# Designing an antibody Fv against a Steinernema dynein light chain

The target is a dynein light chain from the nematode Steinernema, or possibly one domain of that protein.

Target sequence: MADAHMSIVKSTLTPTQKSFAIQCASESLEMYANNKSQLYKRIAREFNDKFGSGWQCCSDSDVECDEAICLKMDSTNIVIFKRKK

The binding site is a mostly helical surface. One stretch carries T16, S19, F20, Q23, E27, E30, M31 and Y32. After a loop containing N34 and N35 comes a highly charged stretch with Q38, R42, R45, E46, D49 and K50.

Starting Fv: VH: QVQLVESGAEVKKPGSSVKVSCKASGGSSSLFTASWVRQAPGQGPEWMGGIIPILDETKYAPKFQGRVTITADDFAGTVYMELSSLRSEDTAMYYCAKAGTFERDIILYVWGKGTTVTVSS VL: QSVLTQPPSVSAAPGQKVTISCSGSSSNIGSRYVSWYQQLPGTAPKLLIYDDSDRPSGIPDRFSGSKSGTSATLGITGLQTGDEADYYCGTSDSSLGNSAVFGGGTKLTVL

The two are predicted to dock like this:
């Protein structure tokens, strides 16, 4: 778990948002290793707190969106996104 | 299970500086979001500041602004705290801790064992 | 003199329950999430509760947290002698640039 590499599969985020997403996801995975629903809720909350409302987080890599980052860490997909209006 | 290990205990004279290091044990060399907290004998913890290395961001508690410098070395996989202009009141246990990249919250979810800094003349 | 105020001590017999209060203000507890930390004698603090009421993995459900207004409460049921420790509340404070702040601690004695 601590040695897993996080790869970026897709990203339309700013460099700051990308860096924040990578670190926030990594730390949240460490903190919520056995509770993925809390994992996604925490990441979404942190993104909304830092970048404003409208951000969501889930495991579905096929989400259609205007602003997104898709991270993959071993068996876990983390998709942070704003839905299209 | 990740453990944090601070550098060894130090005895310092007033007016000098101390630099304490912190490294995660267990083989992970990745830098982490860190906080430094001190605890004087018989007192509660006191947050000094923290660093988010991947964002190159630091934050310091107002009480320590100007005296504390927190840095990270990616090659060494190590986080550092330097406290300058030491006084006897700086005698305490100093802890590093993992903190999240949380905008409003600081949650210290892994703590090191701590290291003693003693300031005496 | 801590930003957050806790009673200096509490005590109860094994098997009983206790609560530990933490009093703050609108710039901290009233607008930020609260964490609780346990410090066993001679050891570093350990996270017990975060986000007001959530438990990390490995913390039994006899530890609970709650918040009302500018006050937070740690509850411990089924007291064991191994629970004898210092307990600290922590949060962030918007008037201090979201610096972390802690209570002065509560010593729990199990008699």
């Amino acid at each position: 778990m601590a040695d897993a590499h996080m790869s970026i599969v897709k990203s339309t985020l700013t460099p700051t948002q990308k860096s924040f997403a990578i670190q926030c996801a990594s730390e949240s995975l460490e903190m919520y290793a056995n509770n993925k629903s809390q994992l996604y809720k925490r990441i979404a909350r942190e993104f909304n707190d830092k970048f404003g409302s409208g951000w969501q987080c889930c495991s579905d890599s096929d989400v259609e969106c205007d602003e997104a980052i898709c991270l993959k860490m071993d068996s876990t997909n983390i998709v942070i996104f704003k839905r299209k209006k | 299970q990740v453990q944090l290990v601070e550098s060894g205990a130090e005895v310092k004279k007033p007016g000098s500086s101390v630099k304490v290091s912190c490294k995660a044990s267990g083989g992970s060399s990745s830098l982490f979001t860190a906080s430094w907290v001190r605890q004087a004998p018989g007192q509660g913890p006191e947050w000094m500041g923290g660093i988010i290395p991947i964002l190159d961001e630091t934050k310091y508690a107002p009480k320590f602004q100007g005296r504390v410098t927190i840095t990270a070395d990616d090659f060494a996989g190590t986080v550092y705290m330097e406290l300058s202009s030491l006084r006897s009141e700086d005698t305490a246990m100093y802890y590093c801790a993992k903190a999240g990249t949380f905008e409003r919250d600081i949650i210290l979810y892994v703590w090191g064992k701590g290291t003693t800094v003693t300031v005496s003349s | 003199q801590s930003v957050l105020t806790q009673p200096p001590s509490v005590s109860a017999a094994p098997g009983q329950k206790v609560t530990i209060s933490c009093s703050g203000s609108s710039s901290n507890i009233g607008s930020r999430y609260v964490s609780w930390y346990q410090q066993l004698p001679g050891t570093a603090p350990k996270l017990l509760i975060y986000d007001d009421s959530d438990r990390p993995s490995g913390i039994p459900d006899r530890f609970s947290g709650s918040k009302s207004g500018t006050s937070a409460t740690l509850g411990i049921t089924g007291l064991q002698t191994g629970d004898e420790a210092d307990y600290y509340c922590g949060t962030s404070d918007s008037s201090l640039g979201n610096s972390a702040v802690f209570g002065g601690g509560t010593k729990l004695t199990v008699l």

Antibody residues are marked HC for the heavy chain or LC for the light chain, and unmarked residues belong to the target. Numbering runs sequentially along each chain, not by an antibody scheme. Every structure here is predicted, and every change in binding is a computational model's judgment of that structure, not a measurement. Each variant is made from, and compared with, the working design, meaning the best one so far.

## 1. HC I54->V + HC T101->G

HC I54, in CDR-H2, rests against Q23. HC T101, in CDR-H3, touches F20 and Q23 and hydrogen-bonds to E27 through its backbone and side chain. Shrinking both is predicted to improve binding, and this variant becomes the working design.

The valine reaches S19 as well as Q23. The glycine gives up the threonine's contacts and only grazes E46, while HC F102 leaves M31 and R42. These contacts do not explain the gain. Glycine may let the loop settle more comfortably, but the two mutations cannot be credited separately.

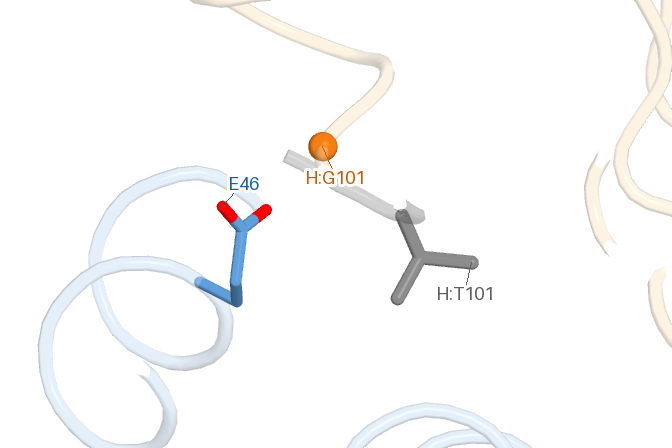
HC T101->G near E46, with the old binder overlaid on the new pose, the old side chain gray, the new one orange and target residues blue. The close-ups each come from a single predicted structure, whose polar contacts are dashed; only those that persist from model to model count as bonds in the text.

## 2. HC L55->Y + HC G101->R

HC L55, in CDR-H2, lies against F20 and K50, while HC G101 has only its glancing contact with E46. Predicted binding is much weaker with this pair, so neither is kept.

The Fv moves on the target, and the tyrosine merely brushes T16 and S19. The arginine forms a salt bridge with E46 but sits near the positive R42 and R45, and HC T33, in CDR-H1, loses its hydrogen bonding to E27. Added bulk and charge repulsion could each be responsible.

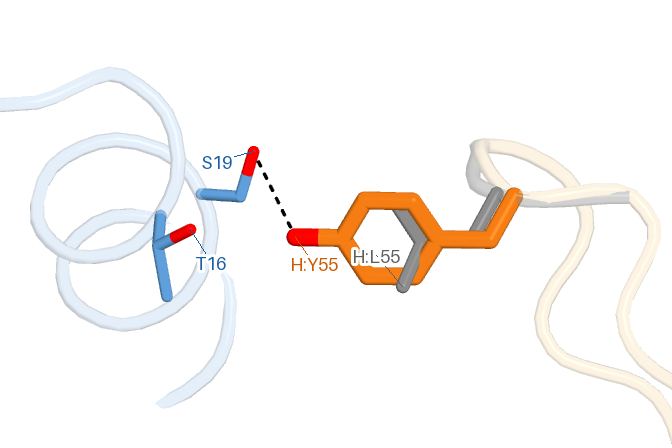
HC L55->Y with T16 and S19, the old binder overlaid on the new pose.

## 3. HC L31->F + HC Y109->D

HC L31, in CDR-H1, just reaches Q23. HC Y109, in CDR-H3, hydrogen-bonds to E30 and lays its ring against E30 and M31. By the model, this variant is far less likely to bind, and it is dropped.

The Fv can no longer be placed reliably, so there are no new contacts to interpret. I suspect the aspartate, which removes a ring from M31 and would bring negative charge toward E30, though the phenylalanine may contribute.

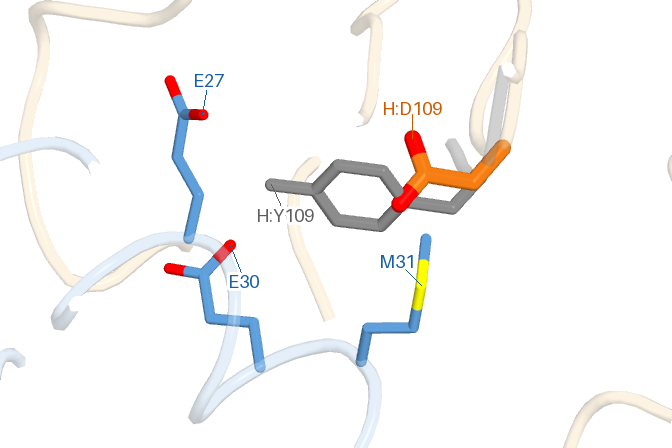
HC Y109->D, shown with E27, E30 and M31.

## 4. HC K98->Y + HC G101->M

HC K98, at the base of CDR-H3, makes a salt bridge with E30, and HC G101 skims E46. Together the mutations are predicted to impair binding severely, and the working design stands.

The tyrosine lies against E27 and E30 but cannot replace the charge pairing, and the methionine finds no consistent partner. As the Fv repositions, HC Y109 loses its hydrogen bond to E30 and HC D105 its salt bridge with R45. Losing the lysine is a plausible cause. However, both variants that enlarge HC G101 fare badly, so crowding there is also possible.

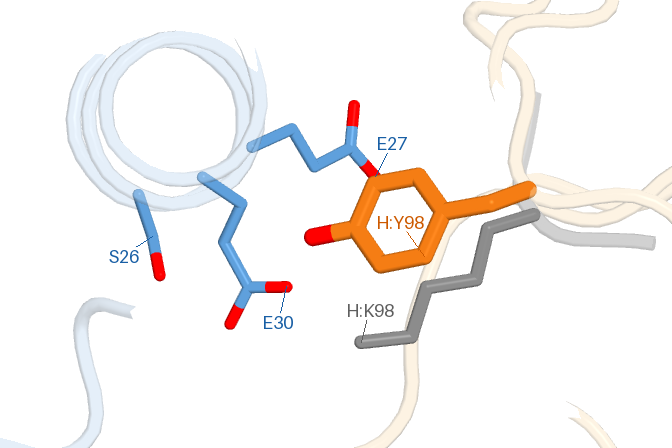
HC K98->Y beside S26, E27 and E30.

## 5. HC S30->R

HC S30, in CDR-H1, hydrogen-bonds to D3 near the target's N-terminus. Arginine leaves predicted binding about the same and is not adopted.

The hydrogen bond becomes a salt bridge with D3. At the edge of the site, competition from water and the cost of ordering a long side chain may cancel the attraction.

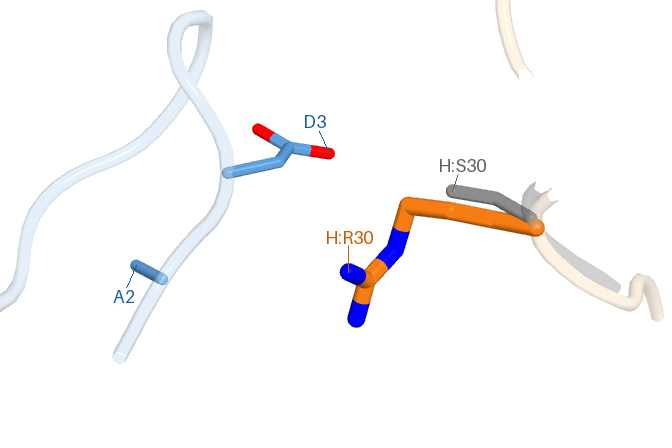
HC S30->R with A2 and D3.

## 6. LC D54->Y

LC D54, in CDR-L2, makes only marginal contact with Q38. The model finds the tyrosine variant about as likely to bind, so the aspartate stays.

The ring settles against Q38, LC Y50 gains a hydrogen bond to N35, and LC D51 gains one to Q38. Meanwhile LC D51 loses its salt bridge with R45, and HC R104 comes near that same positive residue. It looks like an even trade.

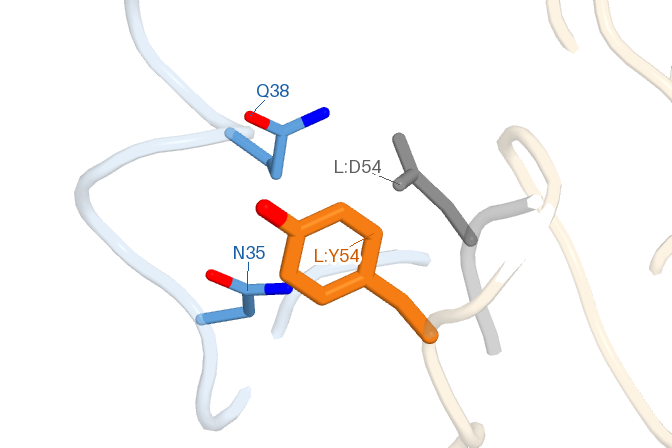
LC D54->Y next to N35 and Q38.

## 7. HC S29->A

HC S29, in CDR-H1, has no persistent contact with the target. Removing its hydroxyl makes no real difference to predicted binding, and the mutation is set aside.

Alanine does not engage the target either, which suggests the hydroxyl contributes little.

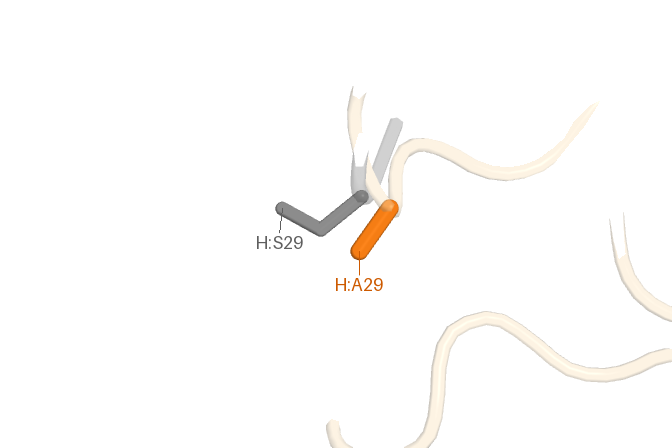
HC S29->A, with no target residue close enough to draw.

## 8. HC S29->G

The same unengaged serine now loses its whole side chain. Predicted binding holds level, and the working design keeps serine.

Glycine also stays clear of the target. Among these small residues, neither side chain nor backbone flexibility seems to matter here.

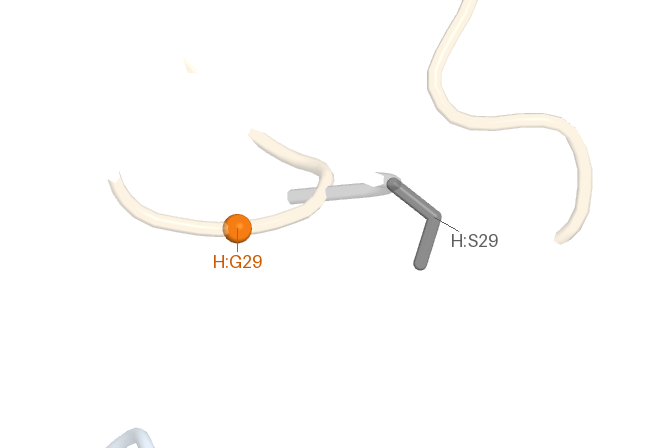
HC S29->G, with the old binder overlaid on the new pose and no target residue near enough to show.

## 9. HC V54->Q + LC S57->F

HC V54 sits against S19 and Q23, while LC S57, in CDR-L2, lightly contacts M31 and A33. The pair is predicted to neither boost nor diminish binding appreciably, and is not carried forward.

Glutamine keeps only a loose association with S19 and Q23, the phenylalanine grazes N34, and HC I52 moves up against F20. Both mutated positions appear tolerant, although opposing effects could be hidden.

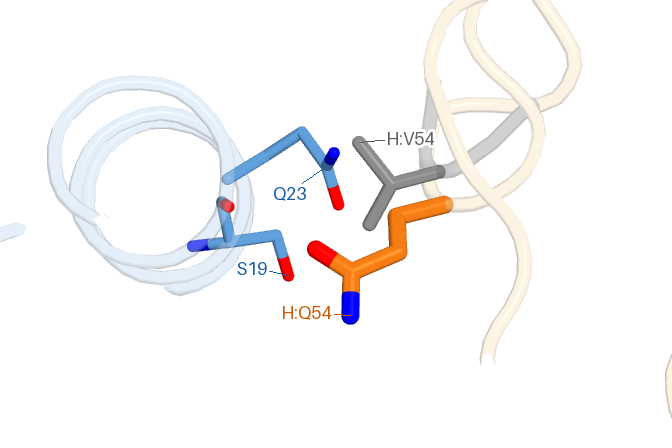
HC V54->Q with S19 and Q23.

## 10. HC G100->I

HC G100, in CDR-H3, lies at the limit of contact with M31 and E46. Isoleucine is predicted to boost binding and joins the working design.

The new side chain fits against E27, M31 and R42, and the framework residue LC Y50 also gains contact with M31. It probably fills space that glycine leaves empty, burying the methionine and the nonpolar stems of the charged residues. That apparently outweighs the loss of HC I107's contact with M31 and of HC R104's salt bridge with D49.

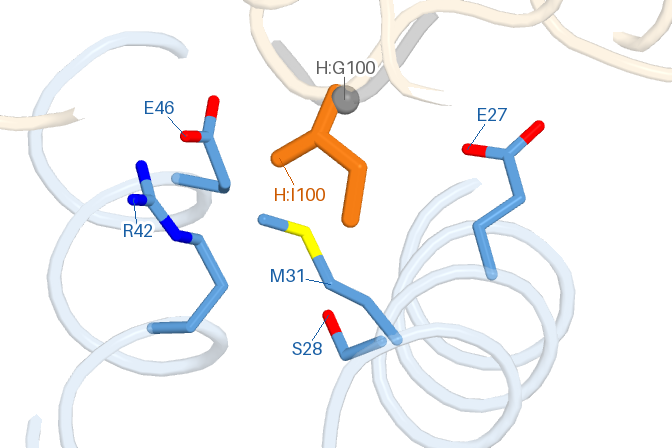
HC G100->I among E27, S28, M31, R42 and E46.

## 11. HC E103->Y

HC E103, in CDR-H3, lies along D49 and K50 and forms a salt bridge with the lysine. With tyrosine, predicted binding is essentially unchanged, so the working design stays as it is.

The ring retains contact with D49 and K50 and adds F20. HC R104 regains its salt bridge with D49, HC I107 returns to M31, and LC D51 hydrogen-bonds to Y32. These gains may only repay the lost pairing with K50.

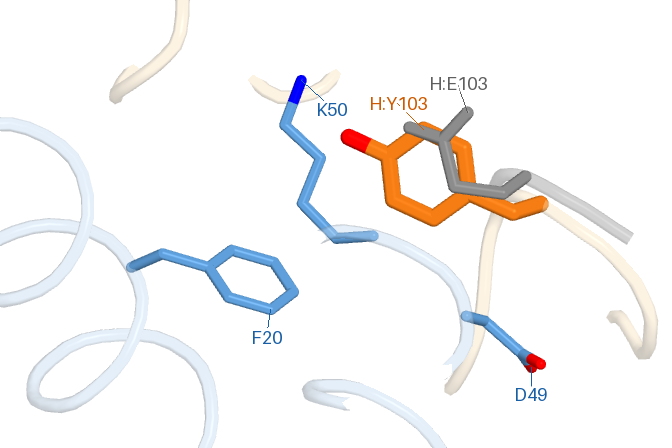
HC E103->Y with F20, D49 and K50.

## 12. HC I52->L

HC I52, in CDR-H2, only skims F20. Its isomer leucine is about equally likely to bind, by the model, and this variant is not kept.

Leucine branches farther from the backbone and meets F20 more fully. HC L55 gains T16 and HC I107 touches M31, but HC D105 loses its salt bridge with R45. Any benefit from the closer fit seems small or offset.

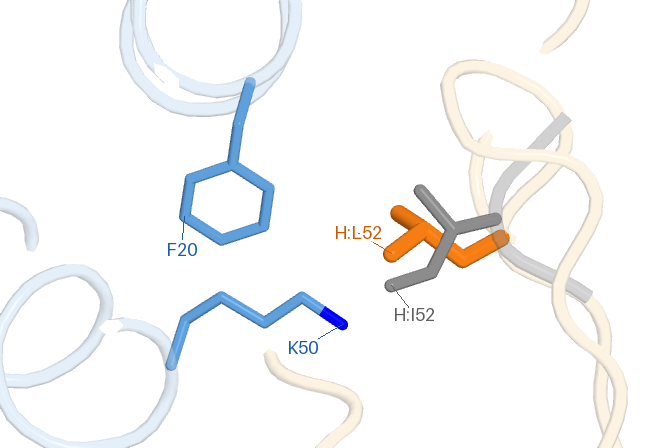
HC I52->L near F20 and K50.

## 13. HC I52->L + HC E103->Y

This variant combines the previous two mutations, replacing the isoleucine that skims F20 and the glutamate paired with K50. Predicted binding is stronger, and both enter the working design.

Leucine and tyrosine each contact F20, and the tyrosine also lies against K50. HC L55 reaches T16, HC R104 pairs with D49, and HC D105 draws in against R42. Neither mutation makes a clear difference alone, so the gain belongs to the combination. The likely reason is that CDR-H2 and CDR-H3 together enclose F20 in a more complete hydrophobic pocket.

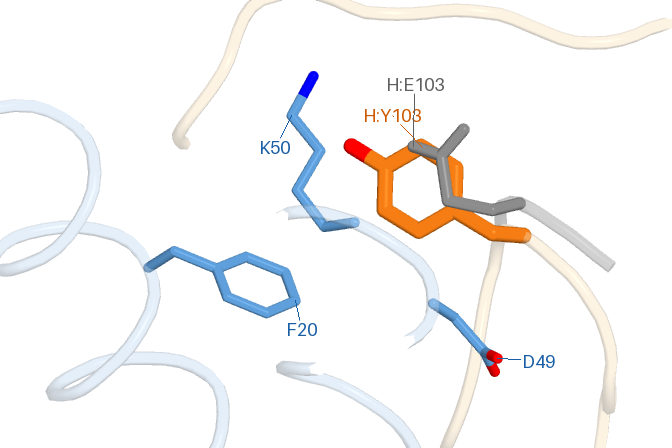
HC E103->Y in the combined variant, with F20, D49 and K50.

## 14. HC F32->M + HC K98->R

HC F32, in CDR-H1, brushes Q23 and E27, and HC K98 holds its salt bridge with E30. These mutations are predicted to diminish binding and are discarded.

Methionine contacts S26 and E27, and arginine preserves the bridge to E30. Farther along CDR-H3, however, HC R104 loses its salt bridge with D49 and HC D105 disengages from R42. New hydrogen bonds from HC Y103 to K50 and LC Y50 to Q38 evidently do not compensate. Either mutation might alter how the loop is supported.

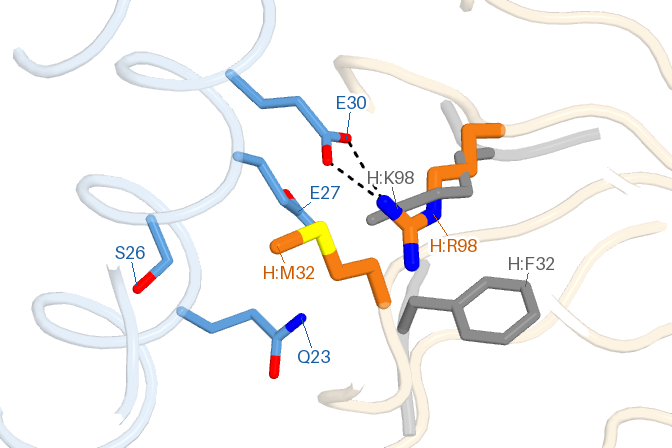
HC F32->M + HC K98->R with Q23, S26, E27 and E30.

## 15. HC I107->Q

HC I107, in CDR-H3, rests on M31. The model rates the glutamine variant less likely to bind, so isoleucine remains.

Glutamine leaves M31 and makes only slight contact with R42. Again the salt bridges from HC R104 to D49 and HC D105 to R42 disappear. A polar amide is a poor partner for methionine, and the isoleucine probably also braces the loop that presents those charges.

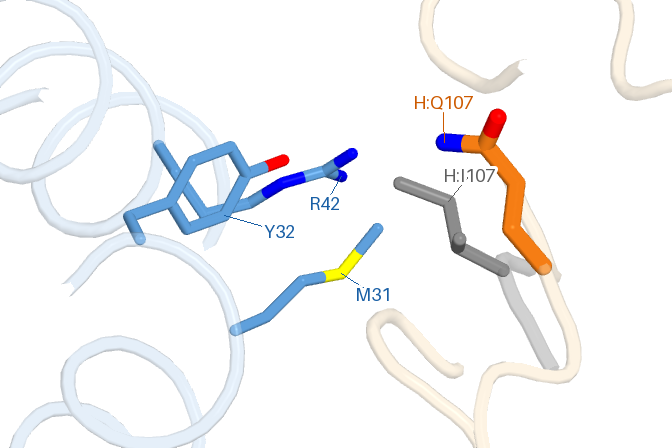
HC I107->Q near M31, Y32 and R42.

## 16. HC Y103->F + LC Y33->L

HC Y103 contacts F20 and K50. LC Y33, in CDR-L1, lies against R45 and hydrogen-bonds to it. The variant shows no meaningful change in predicted binding, and both tyrosines stay.

Phenylalanine keeps F20 and K50, leucine touches R45 without the hydrogen bond, and HC L55 slips off T16. Neither hydroxyl appears essential, so nonpolar contact probably does most of the work at these positions.

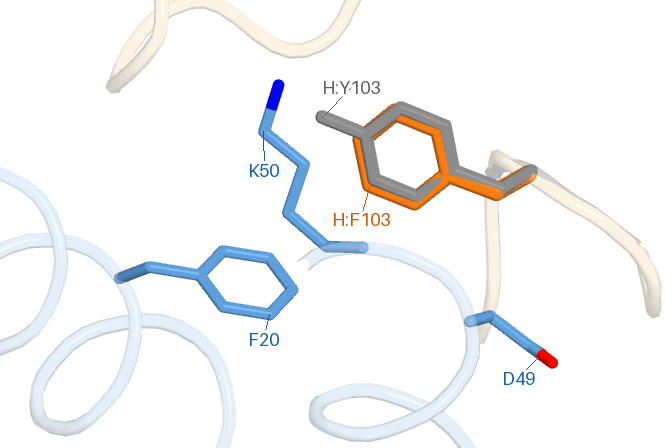
HC Y103->F with F20, D49 and K50.

## 17. HC V54->T + LC S57->T

In the working design, HC V54 now touches S19, F20 and Q23, and LC S57 hydrogen-bonds to N34. Predicted binding is much the same with the two threonines, and they are not retained.

HC T54 contacts only Q23, while the hydroxyl of LC T57 maintains the bond to N34. As in variant 9, these positions seem to accept changes at little cost.

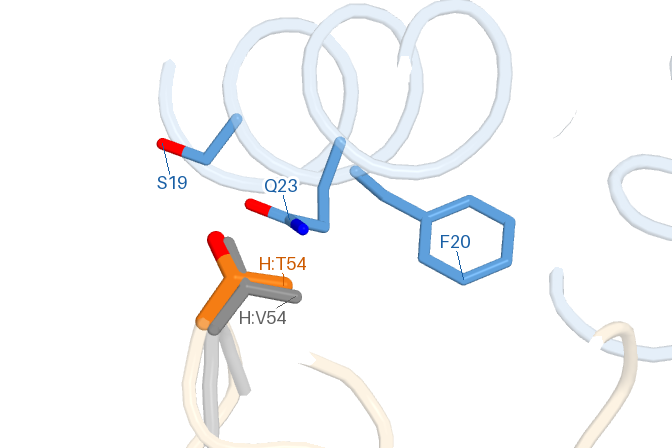
HC V54->T beside S19, F20 and Q23.

## 18. HC E57->D

HC E57, in CDR-H2, forms a salt bridge with K50. Shortening it to aspartate has no clear effect on predicted binding, so glutamate is kept.

The shorter side chain scarcely reaches K50 and the bridge is lost, suggesting that this pairing adds little.

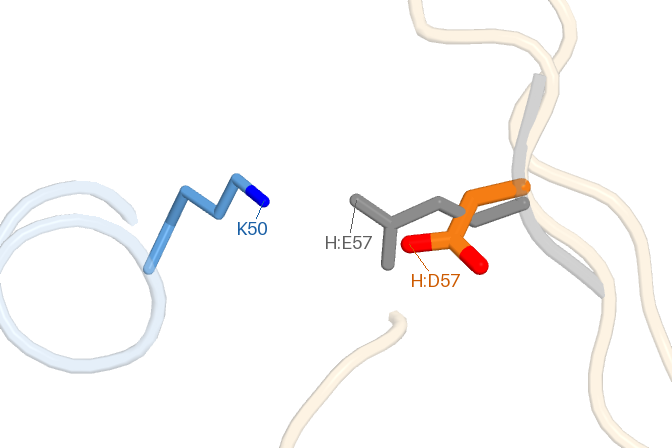
HC E57->D with K50.

## The resulting design

The best design is variant 13, which carries HC I52->L + HC I54->V + HC G100->I + HC T101->G + HC E103->Y and the original light chain. Its predicted binding is much stronger than that of the starting Fv, and the model is confident in the interface.

Final Fv: VH: QVQLVESGAEVKKPGSSVKVSCKASGGSSSLFTASWVRQAPGQGPEWMGGILPVLDETKYAPKFQGRVTITADDFAGTVYMELSSLRSEDTAMYYCAKAIGFYRDIILYVWGKGTTVTVSS VL: QSVLTQPPSVSAAPGQKVTISCSGSSSNIGSRYVSWYQQLPGTAPKLLIYDDSDRPSGIPDRFSGSKSGTSATLGITGLQTGDEADYYCGTSDSSLGNSAVFGGGTKLTVL

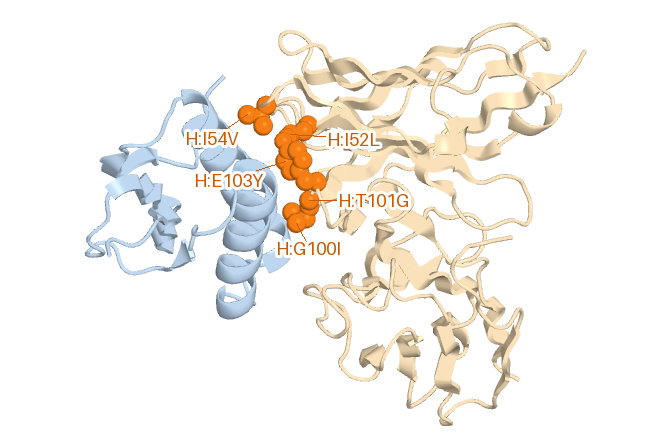
The whole final complex, with the target pale blue, the binder pale orange and side chains that differ from the start as orange spheres.

## What this target wants from a binder

The predictions favor hydrophobic cover for F20 and M31. Around F20, that means HC L52 together with an aromatic ring at HC 103, alongside HC V54 and HC L55. Around M31, it means branched aliphatic side chains at HC 100 and HC 107, joined by the rings of HC Y109 and LC Y50.

The favored design also matches the surrounding polar groups. HC T33 hydrogen-bonds to E27, HC K98 and HC Y109 hold E30, and HC R104 pairs with D49. The acidic HC D105 meets R42, and LC D51 meets R42 and R45. By contrast, the changes tried at HC 29, HC 30, HC 57, LC 54 and LC 57 bring no clear predicted gain.

The predictions argue against a polar residue like glutamine at HC 107. More tentatively, because these mutations come only in pairs, they discourage large side chains at HC 101, tyrosine at HC 55, an acid at HC 109 and replacement of HC K98. What they favor is snug nonpolar contact on F20 and M31 that leaves the salt bridges to E30, R42 and D49 in place.